# Designing a minibinder for an AsnC family regulator

The target is an AsnC family transcriptional regulator from the Asgard group.

Target sequence: MSRPTAFVMINAEIGEEEEVLRFLNEDIKVDEAYVVYGVYDLVCKVSSDTMKNLKDMVINQIRQAKGVRSTLTMVIVSK

Starting minibinder sequence: SSELEKARKKLHRQIGKGYGKRLEKVVEAVNKGDPKAAAKARKIAQEKIDLVRKNRHLLSPRSVKGLVSFLSSLVPELEEQMQ

The predicted pose of the binder on its target:
Amino acid sequence: MSRPTAFVMINAEIGEEEEVLRFLNEDIKVDEAYVVYGVYDLVCKVSSDTMKNLKDMVINQIRQAKGVRSTLTMVIVSK
Amino acid sequence: SSELEKARKKLHRQIGKGYGKRLEKVVEAVNKGDPKAAAKARKIAQEKIDLVRKNRHLLSPRSVKGLVSFLSSLVPELEEQMQ
């Protein structure tokens, strides 16, 4: 069975994009992260063992991270 | 210069907020079990990948790689959830 997964599009404060990328990769340890610039500044794919932990990573860690202005999140609900 | 900037802004709107909202709604439909939602999500994602690639001269190579990688990863995950 696939793990609970979310796809997150992130707007960052100007000049904070690389530090947010480091945070995603090194502190959160997301599955994939990319700096993309444009309407969004970063995108990432993140997974966790439970939906509760996934939501905590997105809501309490990624959205609250220094340098993150806003997010749009697409949670893939496991059956 | 100015025409190039206008073209970039138009492209970013096409692949950005409108796209994000439409895809978000389709993902919610997949989560609710709509039998047509995964195919719709694949079509939307592929159209945006094609749009990004056709207009790569308006984006950095890093942004092209990131957007294509992100969109390409999304479609298989949605299809798995529908099984």

All structures and binding effects described here are computed predictions, not measurements.

## 1. Phenylalanine 70 to tryptophan

Which is predicted to bind more tightly, the starting design or a variant changing its phenylalanine 70 to tryptophan?

Result: The starting design. Phe70, in the binder's fourth helix, nestles against the target's Phe7, Val8, Met9, Val43, Cys44 and Met74. With tryptophan, the binder cannot be placed reliably, perhaps because the larger ring does not fit this hydrophobic patch.

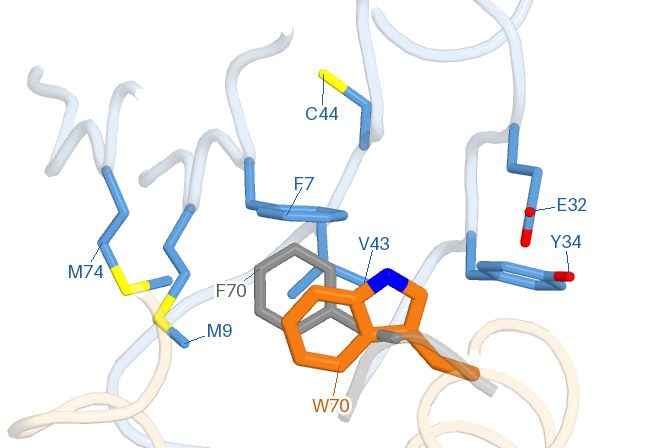
Phenylalanine 70 (gray) to tryptophan (orange), with target residues in blue, including Phe7, Met9, Val43 and Met74. Each close-up shows one of several predicted models, with close polar atoms joined by dashes; a bond that most other predictions lack is treated as absent in the text.

## 2. Asparagine 31 to arginine

Hypothetically, would mutating asparagine 31 to arginine make this binder better or worse?

Result: Worse, by prediction. From the binder's second helix, Asn31 hydrogen bonds to the target backbone at Val75 and Val77 and rests against Val77. The variant has no dependable binding position, suggesting that a long, charged side chain is hard to accommodate here.

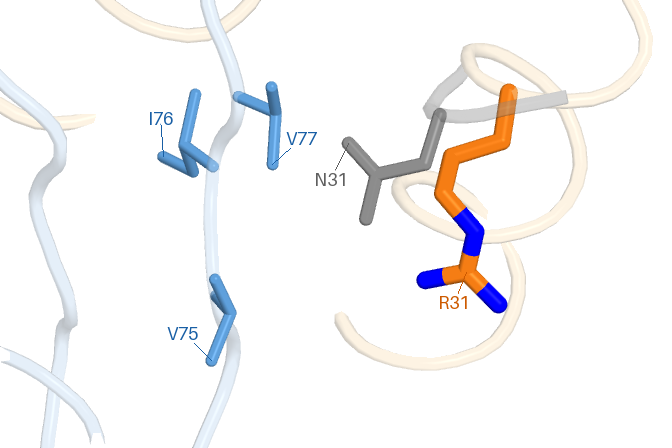
Asparagine 31 to arginine, beside target Val75, Ile76 and Val77.

## 3. Isoleucine 15 to leucine

Would the isoleucine 15 to leucine variant be expected to bind better or worse than the starting design?

Result: Better, making it the best design so far. Neither side chain at this binder loop position holds a steady target contact. Nearby, binder Tyr19 gains packing against target Met9, while binder Lys17 leaves target Val39. The benefit may be indirect, with leucine's different branching letting the loop settle differently.

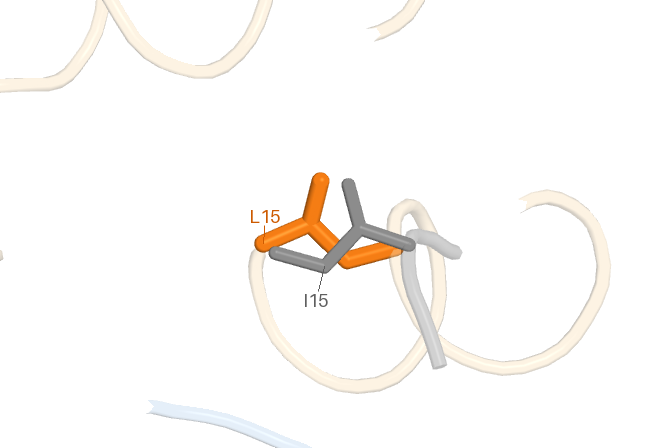
Isoleucine 15 to leucine, with no target residue close enough to draw.

## 4. Glutamate 80 to tyrosine

Compare the glutamate 80 to tyrosine variant with the best design so far: which has tighter predicted binding?

Result: The best design so far, by a wide margin. Glu80, late in the binder's fourth helix, only grazes target Ser2, yet tyrosine leaves no convincing bound arrangement. So slight a contact does not explain so large an effect.

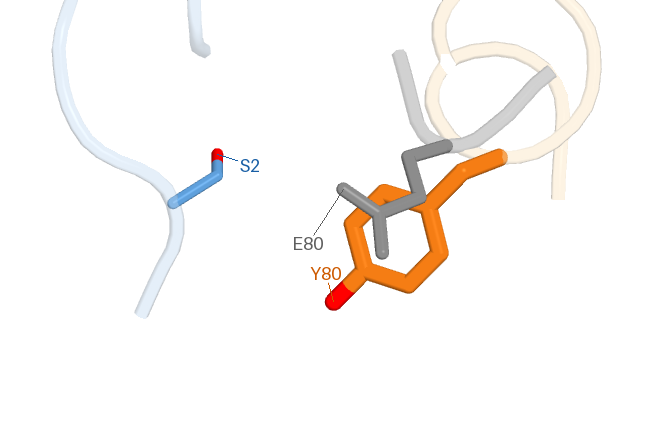
Glutamate 80 to tyrosine, overlaid on the earlier design's pose, near target Ser2.

## 5. Leucine 67 to asparagine

Would mutating leucine 67 to asparagine weaken or strengthen predicted binding?

Result: Strengthen it greatly, and the mutation stays. Leu67, in the binder's fourth helix, lies against target Val36. Asparagine keeps that contact and adds a hydrogen bond to the backbone of target Tyr37. Binder Leu11 and Leu15 now also meet that tyrosine, while binder Phe70 trades target Met9 and Cys44 for Tyr34. An amide can pair with exposed backbone as leucine cannot, which plausibly anchors this target loop.

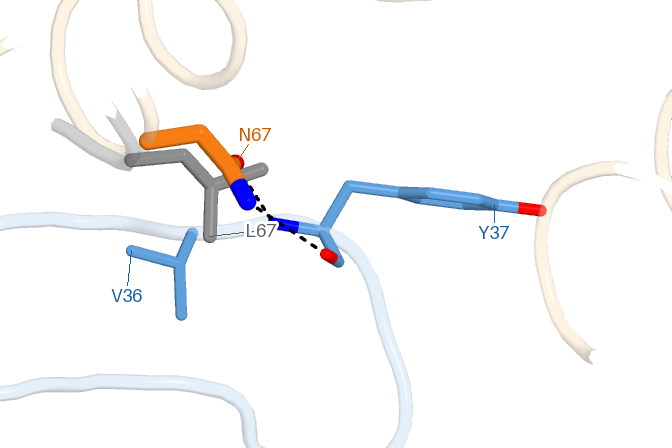
Leucine 67 to asparagine, with target Val36 and Tyr37.

## 6. Asparagine 31 to isoleucine

Would the asparagine 31 to isoleucine variant bind better or worse than the best design so far?

Result: Neither; predicted binding is about the same, so the binder keeps Asn31. Isoleucine gives up the hydrogen bonds to target Val75 and Val77 and leans on target Ile76 instead, while binder Phe70 loses target Met74. Hydrophobic packing may offset the missing bonds, so their loss alone probably does not explain the arginine result.

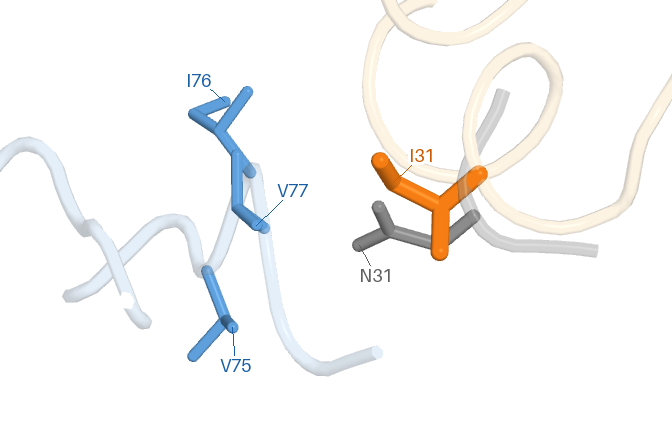
Asparagine 31 to isoleucine, alongside target Val75, Ile76 and Val77.

## 7. Serine 73 to asparagine

Which is predicted to hold the target more tightly, the serine 73 to asparagine variant or the best design so far?

Result: The best design so far, by a long way. Ser73, in the binder's fourth helix, touches target Phe7 and hydrogen bonds to target Glu32. The variant yields no trustworthy complex. Serine's small hydroxyl may simply be easier to fit here than an amide.

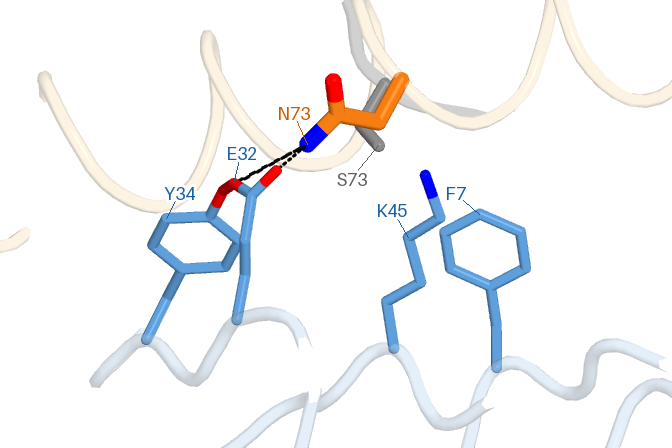
Serine 73 to asparagine, among target Phe7, Glu32, Tyr34 and Lys45.

## 8. Glutamine 81 to aspartate

Hypothetically, would changing glutamine 81 to aspartate help or hurt binding?

Result: It is predicted to hurt badly and is dropped. Gln81, near the end of the binder's fourth helix, sits against target Ile76. With aspartate, the binder's placement becomes uncertain. A shorter, charged side chain is probably a poor partner for that hydrophobic residue.

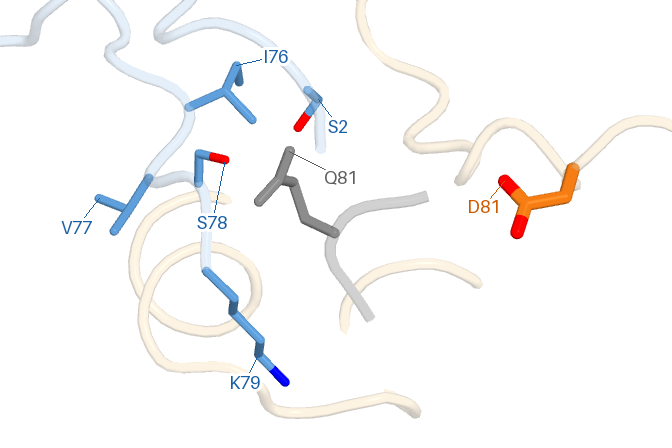
Glutamine 81 to aspartate, overlaid on the earlier design's pose, with target Ser2 and Ile76 through Lys79.

## 9. Leucine 74 to lysine

Would the leucine 74 to lysine variant be expected to bind better or worse than the best design so far?

Result: Far worse, so it is set aside. Leu74, in the binder's fourth helix, presses on target Phe7, and no reliable binding position emerges with lysine. The likely cost is burying a charge against an oily surface.

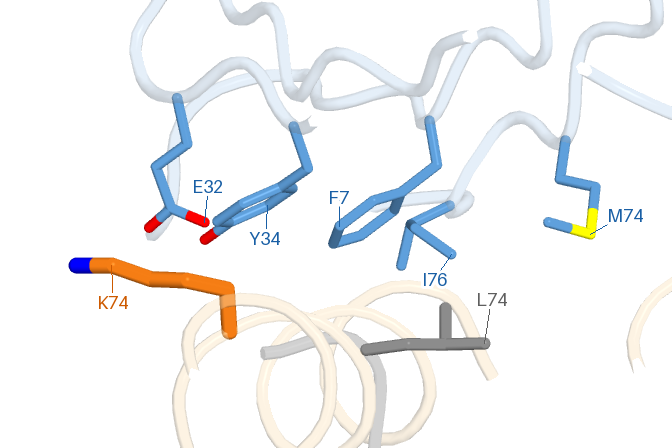
Leucine 74 to lysine, overlaid on the earlier design's pose, with target residues including Phe7, Met74 and Ile76.

## 10. Histidine 12 to lysine and leucine 74 to phenylalanine

Compare the best design so far with a variant changing histidine 12 to lysine and leucine 74 to phenylalanine: which has tighter predicted binding?

Result: The variant, and both mutations carry forward. In the binder's first helix, Lys12 keeps histidine's packing against target Tyr37 and Gly38 but loses its hydrogen bond to the Gly38 backbone. Binder Phe74 retains target Phe7 and also reaches target Met74, which binder Phe70 releases. Binder Gln81 gains a hydrogen bond to the backbone of target Lys79. The aromatic ring may fill the hydrophobic surface better, but neither mutation can be credited alone.

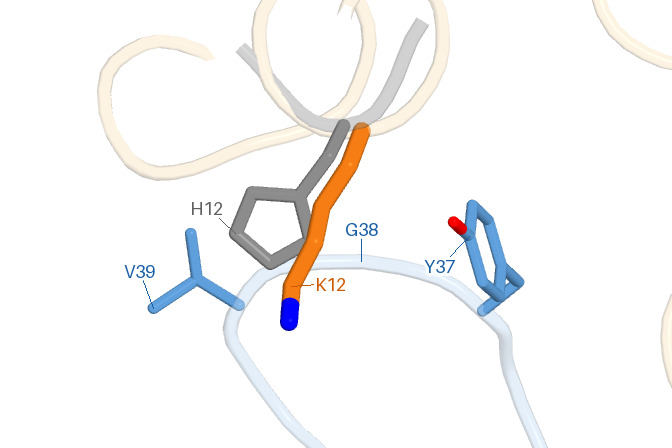
Histidine 12 to lysine, with target Tyr37, Gly38 and Val39.

## 11. Proline 76 to lysine

Would mutating proline 76 to lysine make predicted binding worse or better?

Result: Better, and the mutation is kept. Neither residue steadily contacts the target. Elsewhere, binder Asn31 picks up target Ile76, and binder Gln81 loses its bond to target Lys79. Proline disrupts helical hydrogen bonding, so replacing it may steady the binder's fourth helix, which carries much of the interface.

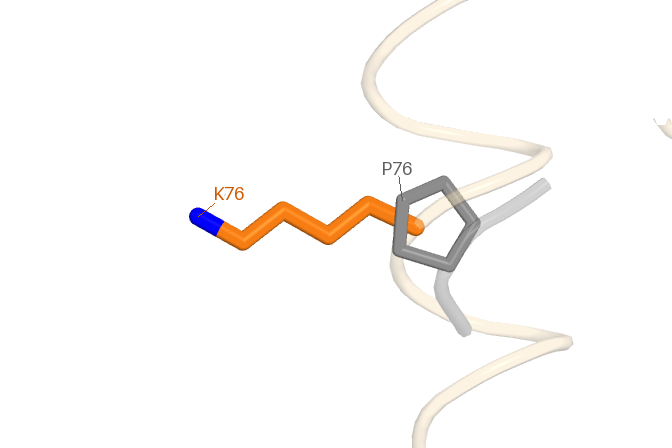
Proline 76 to lysine, with no target residue near enough to show.

## 12. Serine 73 to asparagine and glutamine 81 to methionine

Would a variant changing serine 73 to asparagine and glutamine 81 to methionine bind better or worse than the best design so far?

Result: Worse, by prediction, and neither mutation is kept. Binder Asn73 preserves serine's hydrogen bond to target Glu32 and adds another to target Tyr34, so asparagine can fit in this setting. Binder Met81 extends its packing from target Ile76 to Val77 and Ser78 but forfeits glutamine's hydrogen bond to target Ser2. Binder Asn31 also loses target Ile76. The new contacts apparently fail to compensate, though the mutations' effects cannot be separated.

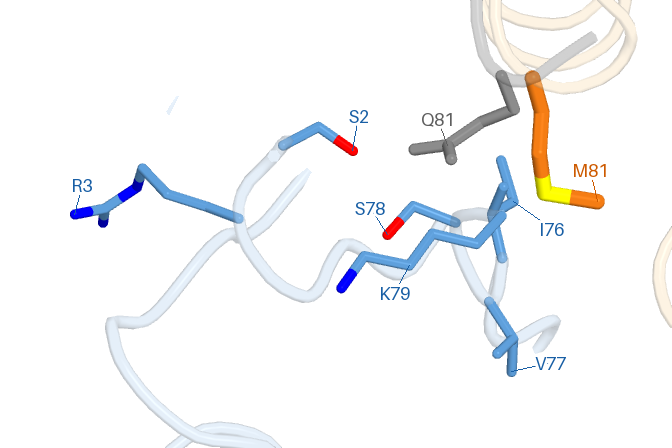
Glutamine 81 to methionine, with target residues including Ser2, Ile76, Val77 and Ser78.

## 13. Glutamate 80 to lysine

Which is predicted to bind more tightly, the glutamate 80 to lysine variant or the best design so far?

Result: Neither; they look equivalent, and binder Glu80 stays. Neither side chain makes a lasting target contact. Since reversing the charge is tolerated, losing it seems an unlikely explanation for the earlier tyrosine result.

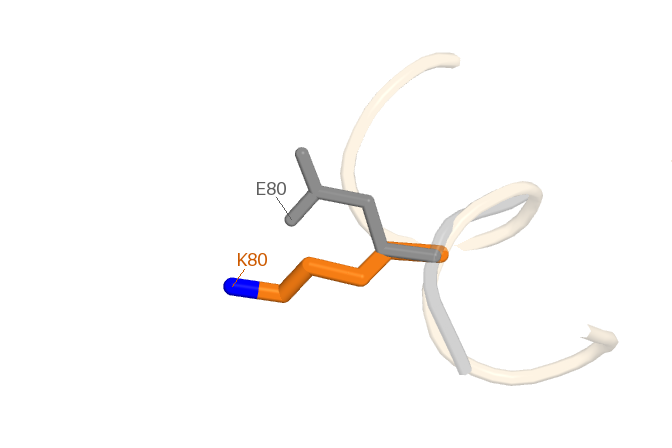
Glutamate 80 to lysine, with no target residue within drawing range.

## 14. Asparagine 67 to isoleucine and phenylalanine 74 to leucine

Hypothetically, would changing asparagine 67 to isoleucine and phenylalanine 74 to leucine improve or impair binding?

Result: It is predicted to impair binding, so both are discarded. Binder Ile67 still touches target Val36 but cannot hydrogen bond to the Tyr37 backbone, although binder Ser63 now does. Binder Leu11 loses target Tyr37, and binder Phe70 regains target Cys44. Binder Leu74 meets target Phe7 and Met74 just as phenylalanine does. The changes point toward position 67, but this variant does not isolate it.

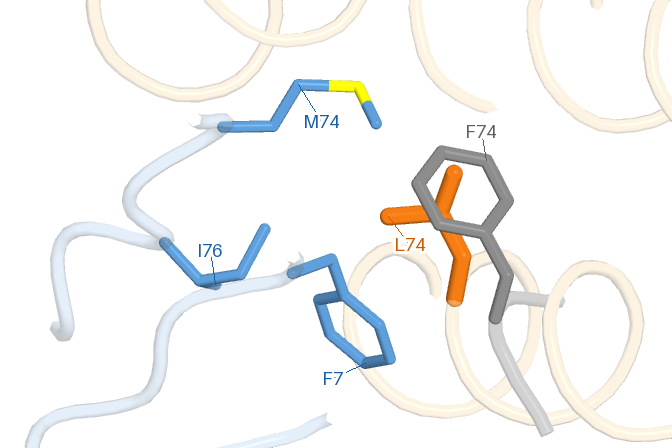
Phenylalanine 74 to leucine, with target Phe7, Met74 and Ile76.

## 15. Glycine 20 to alanine

Would the glycine 20 to alanine variant be expected to bind better or worse than the best design so far?

Result: Better, and it is adopted. Gly20, in the binder's second helix, has no stable target contact, whereas alanine brushes target Met9, Tyr40 and Leu72. The backbones of binder Leu15 and target Val39 also form a hydrogen bond. Alanine favors helices more than glycine does, so it may firm up this segment while filling a little space.

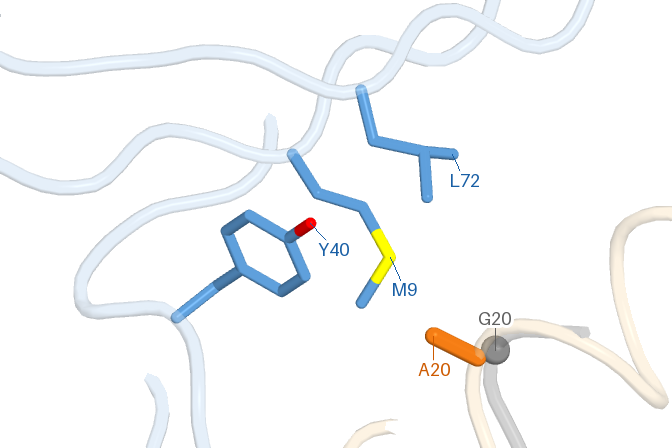
Glycine 20 to alanine, near target Met9, Tyr40 and Leu72.

## 16. Leucine 78 to lysine

Compare the leucine 78 to lysine variant with the best design so far: which has stronger computed binding?

Result: The best design so far, by a large margin. Leu78, in the binder's fourth helix, rests against target Ile76, which lysine only skims. Binder Glu24, Glu77 and Gln81 also lose contact with target Met74, Thr5 and Ser2, respectively. Replacing a hydrophobic support with a charge appears to loosen the surrounding interface.

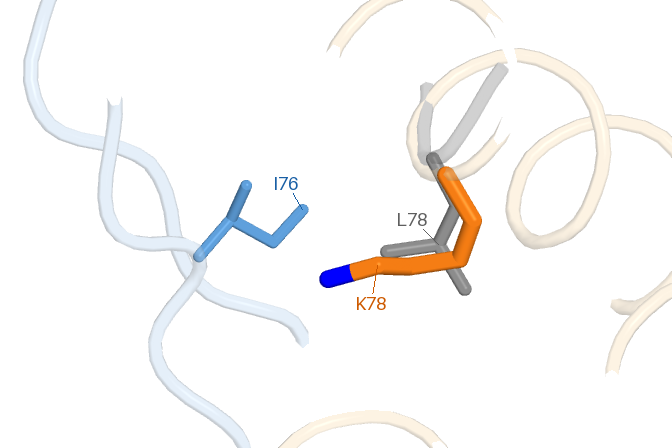
Leucine 78 to lysine, beside target Ile76.

## 17. Leucine 11 to phenylalanine

Would mutating leucine 11 to phenylalanine make predicted binding better or worse?

Result: Worse, so leucine remains. Either side chain reaches target Tyr37 from the binder's first helix, but the variant loses the backbone hydrogen bond between binder Leu15 and target Val39. The bulkier ring may nudge those loops apart.

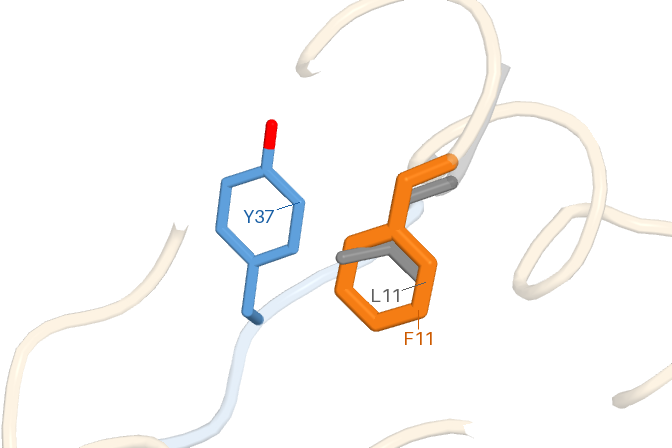
Leucine 11 to phenylalanine, next to target Tyr37.

## The best design overall

Variant 15 is the best design, with far better predicted binding than the start. It carries histidine 12 to lysine, isoleucine 15 to leucine, glycine 20 to alanine, leucine 67 to asparagine, leucine 74 to phenylalanine and proline 76 to lysine.

Final sequence: SSELEKARKKLKRQLGKGYAKRLEKVVEAVNKGDPKAAAKARKIAQEKIDLVRKNRHLLSPRSVKGNVSFLSSFVKELEEQMQ

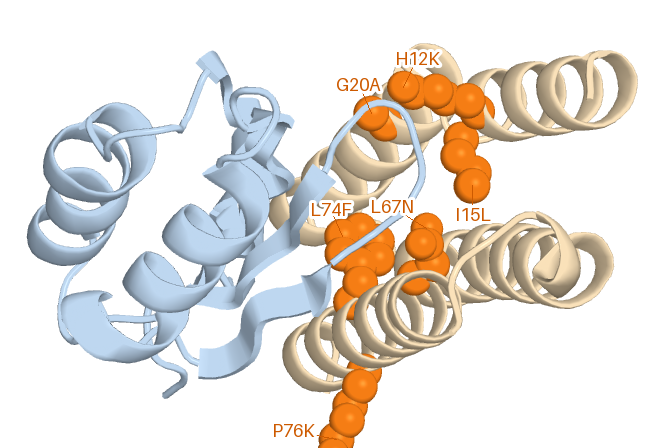
The whole final complex, with the target pale blue, the binder pale orange and side chains that differ from the start as orange spheres.

## What this target wants from a binder

The predictions favor a hydrophobic face against the target's strands. Binder Phe70 and Phe74 cover target Phe7, binder Leu23, Val27 and Phe74 meet target Met74, and binder Leu78 rests on target Ile76. Around these sit polar partners: binder Ser73 hydrogen bonds to target Glu32, while binder Arg62 and Glu77, both untested, form salt bridges with target Glu18 and Lys45. Binder position 31 accepts asparagine or isoleucine.

At the target loop from Val36 to Val39, the predictions favor backbone hydrogen bonds supported by packing. Asparagine at binder position 67 gives the largest predicted gain, with binder Leu11 and Leu15 lying against target Tyr37. Helix-friendly residues at binder positions 20 and 76 are also favored, despite little or no direct contact.

On the binder, the predictions argue against lysine at the hydrophobic positions 74 and 78, arginine at 31 and aspartate at 81. They also disfavor the larger replacements tried at 11, 70 and 73 and, for reasons the contacts leave unclear, tyrosine at 80.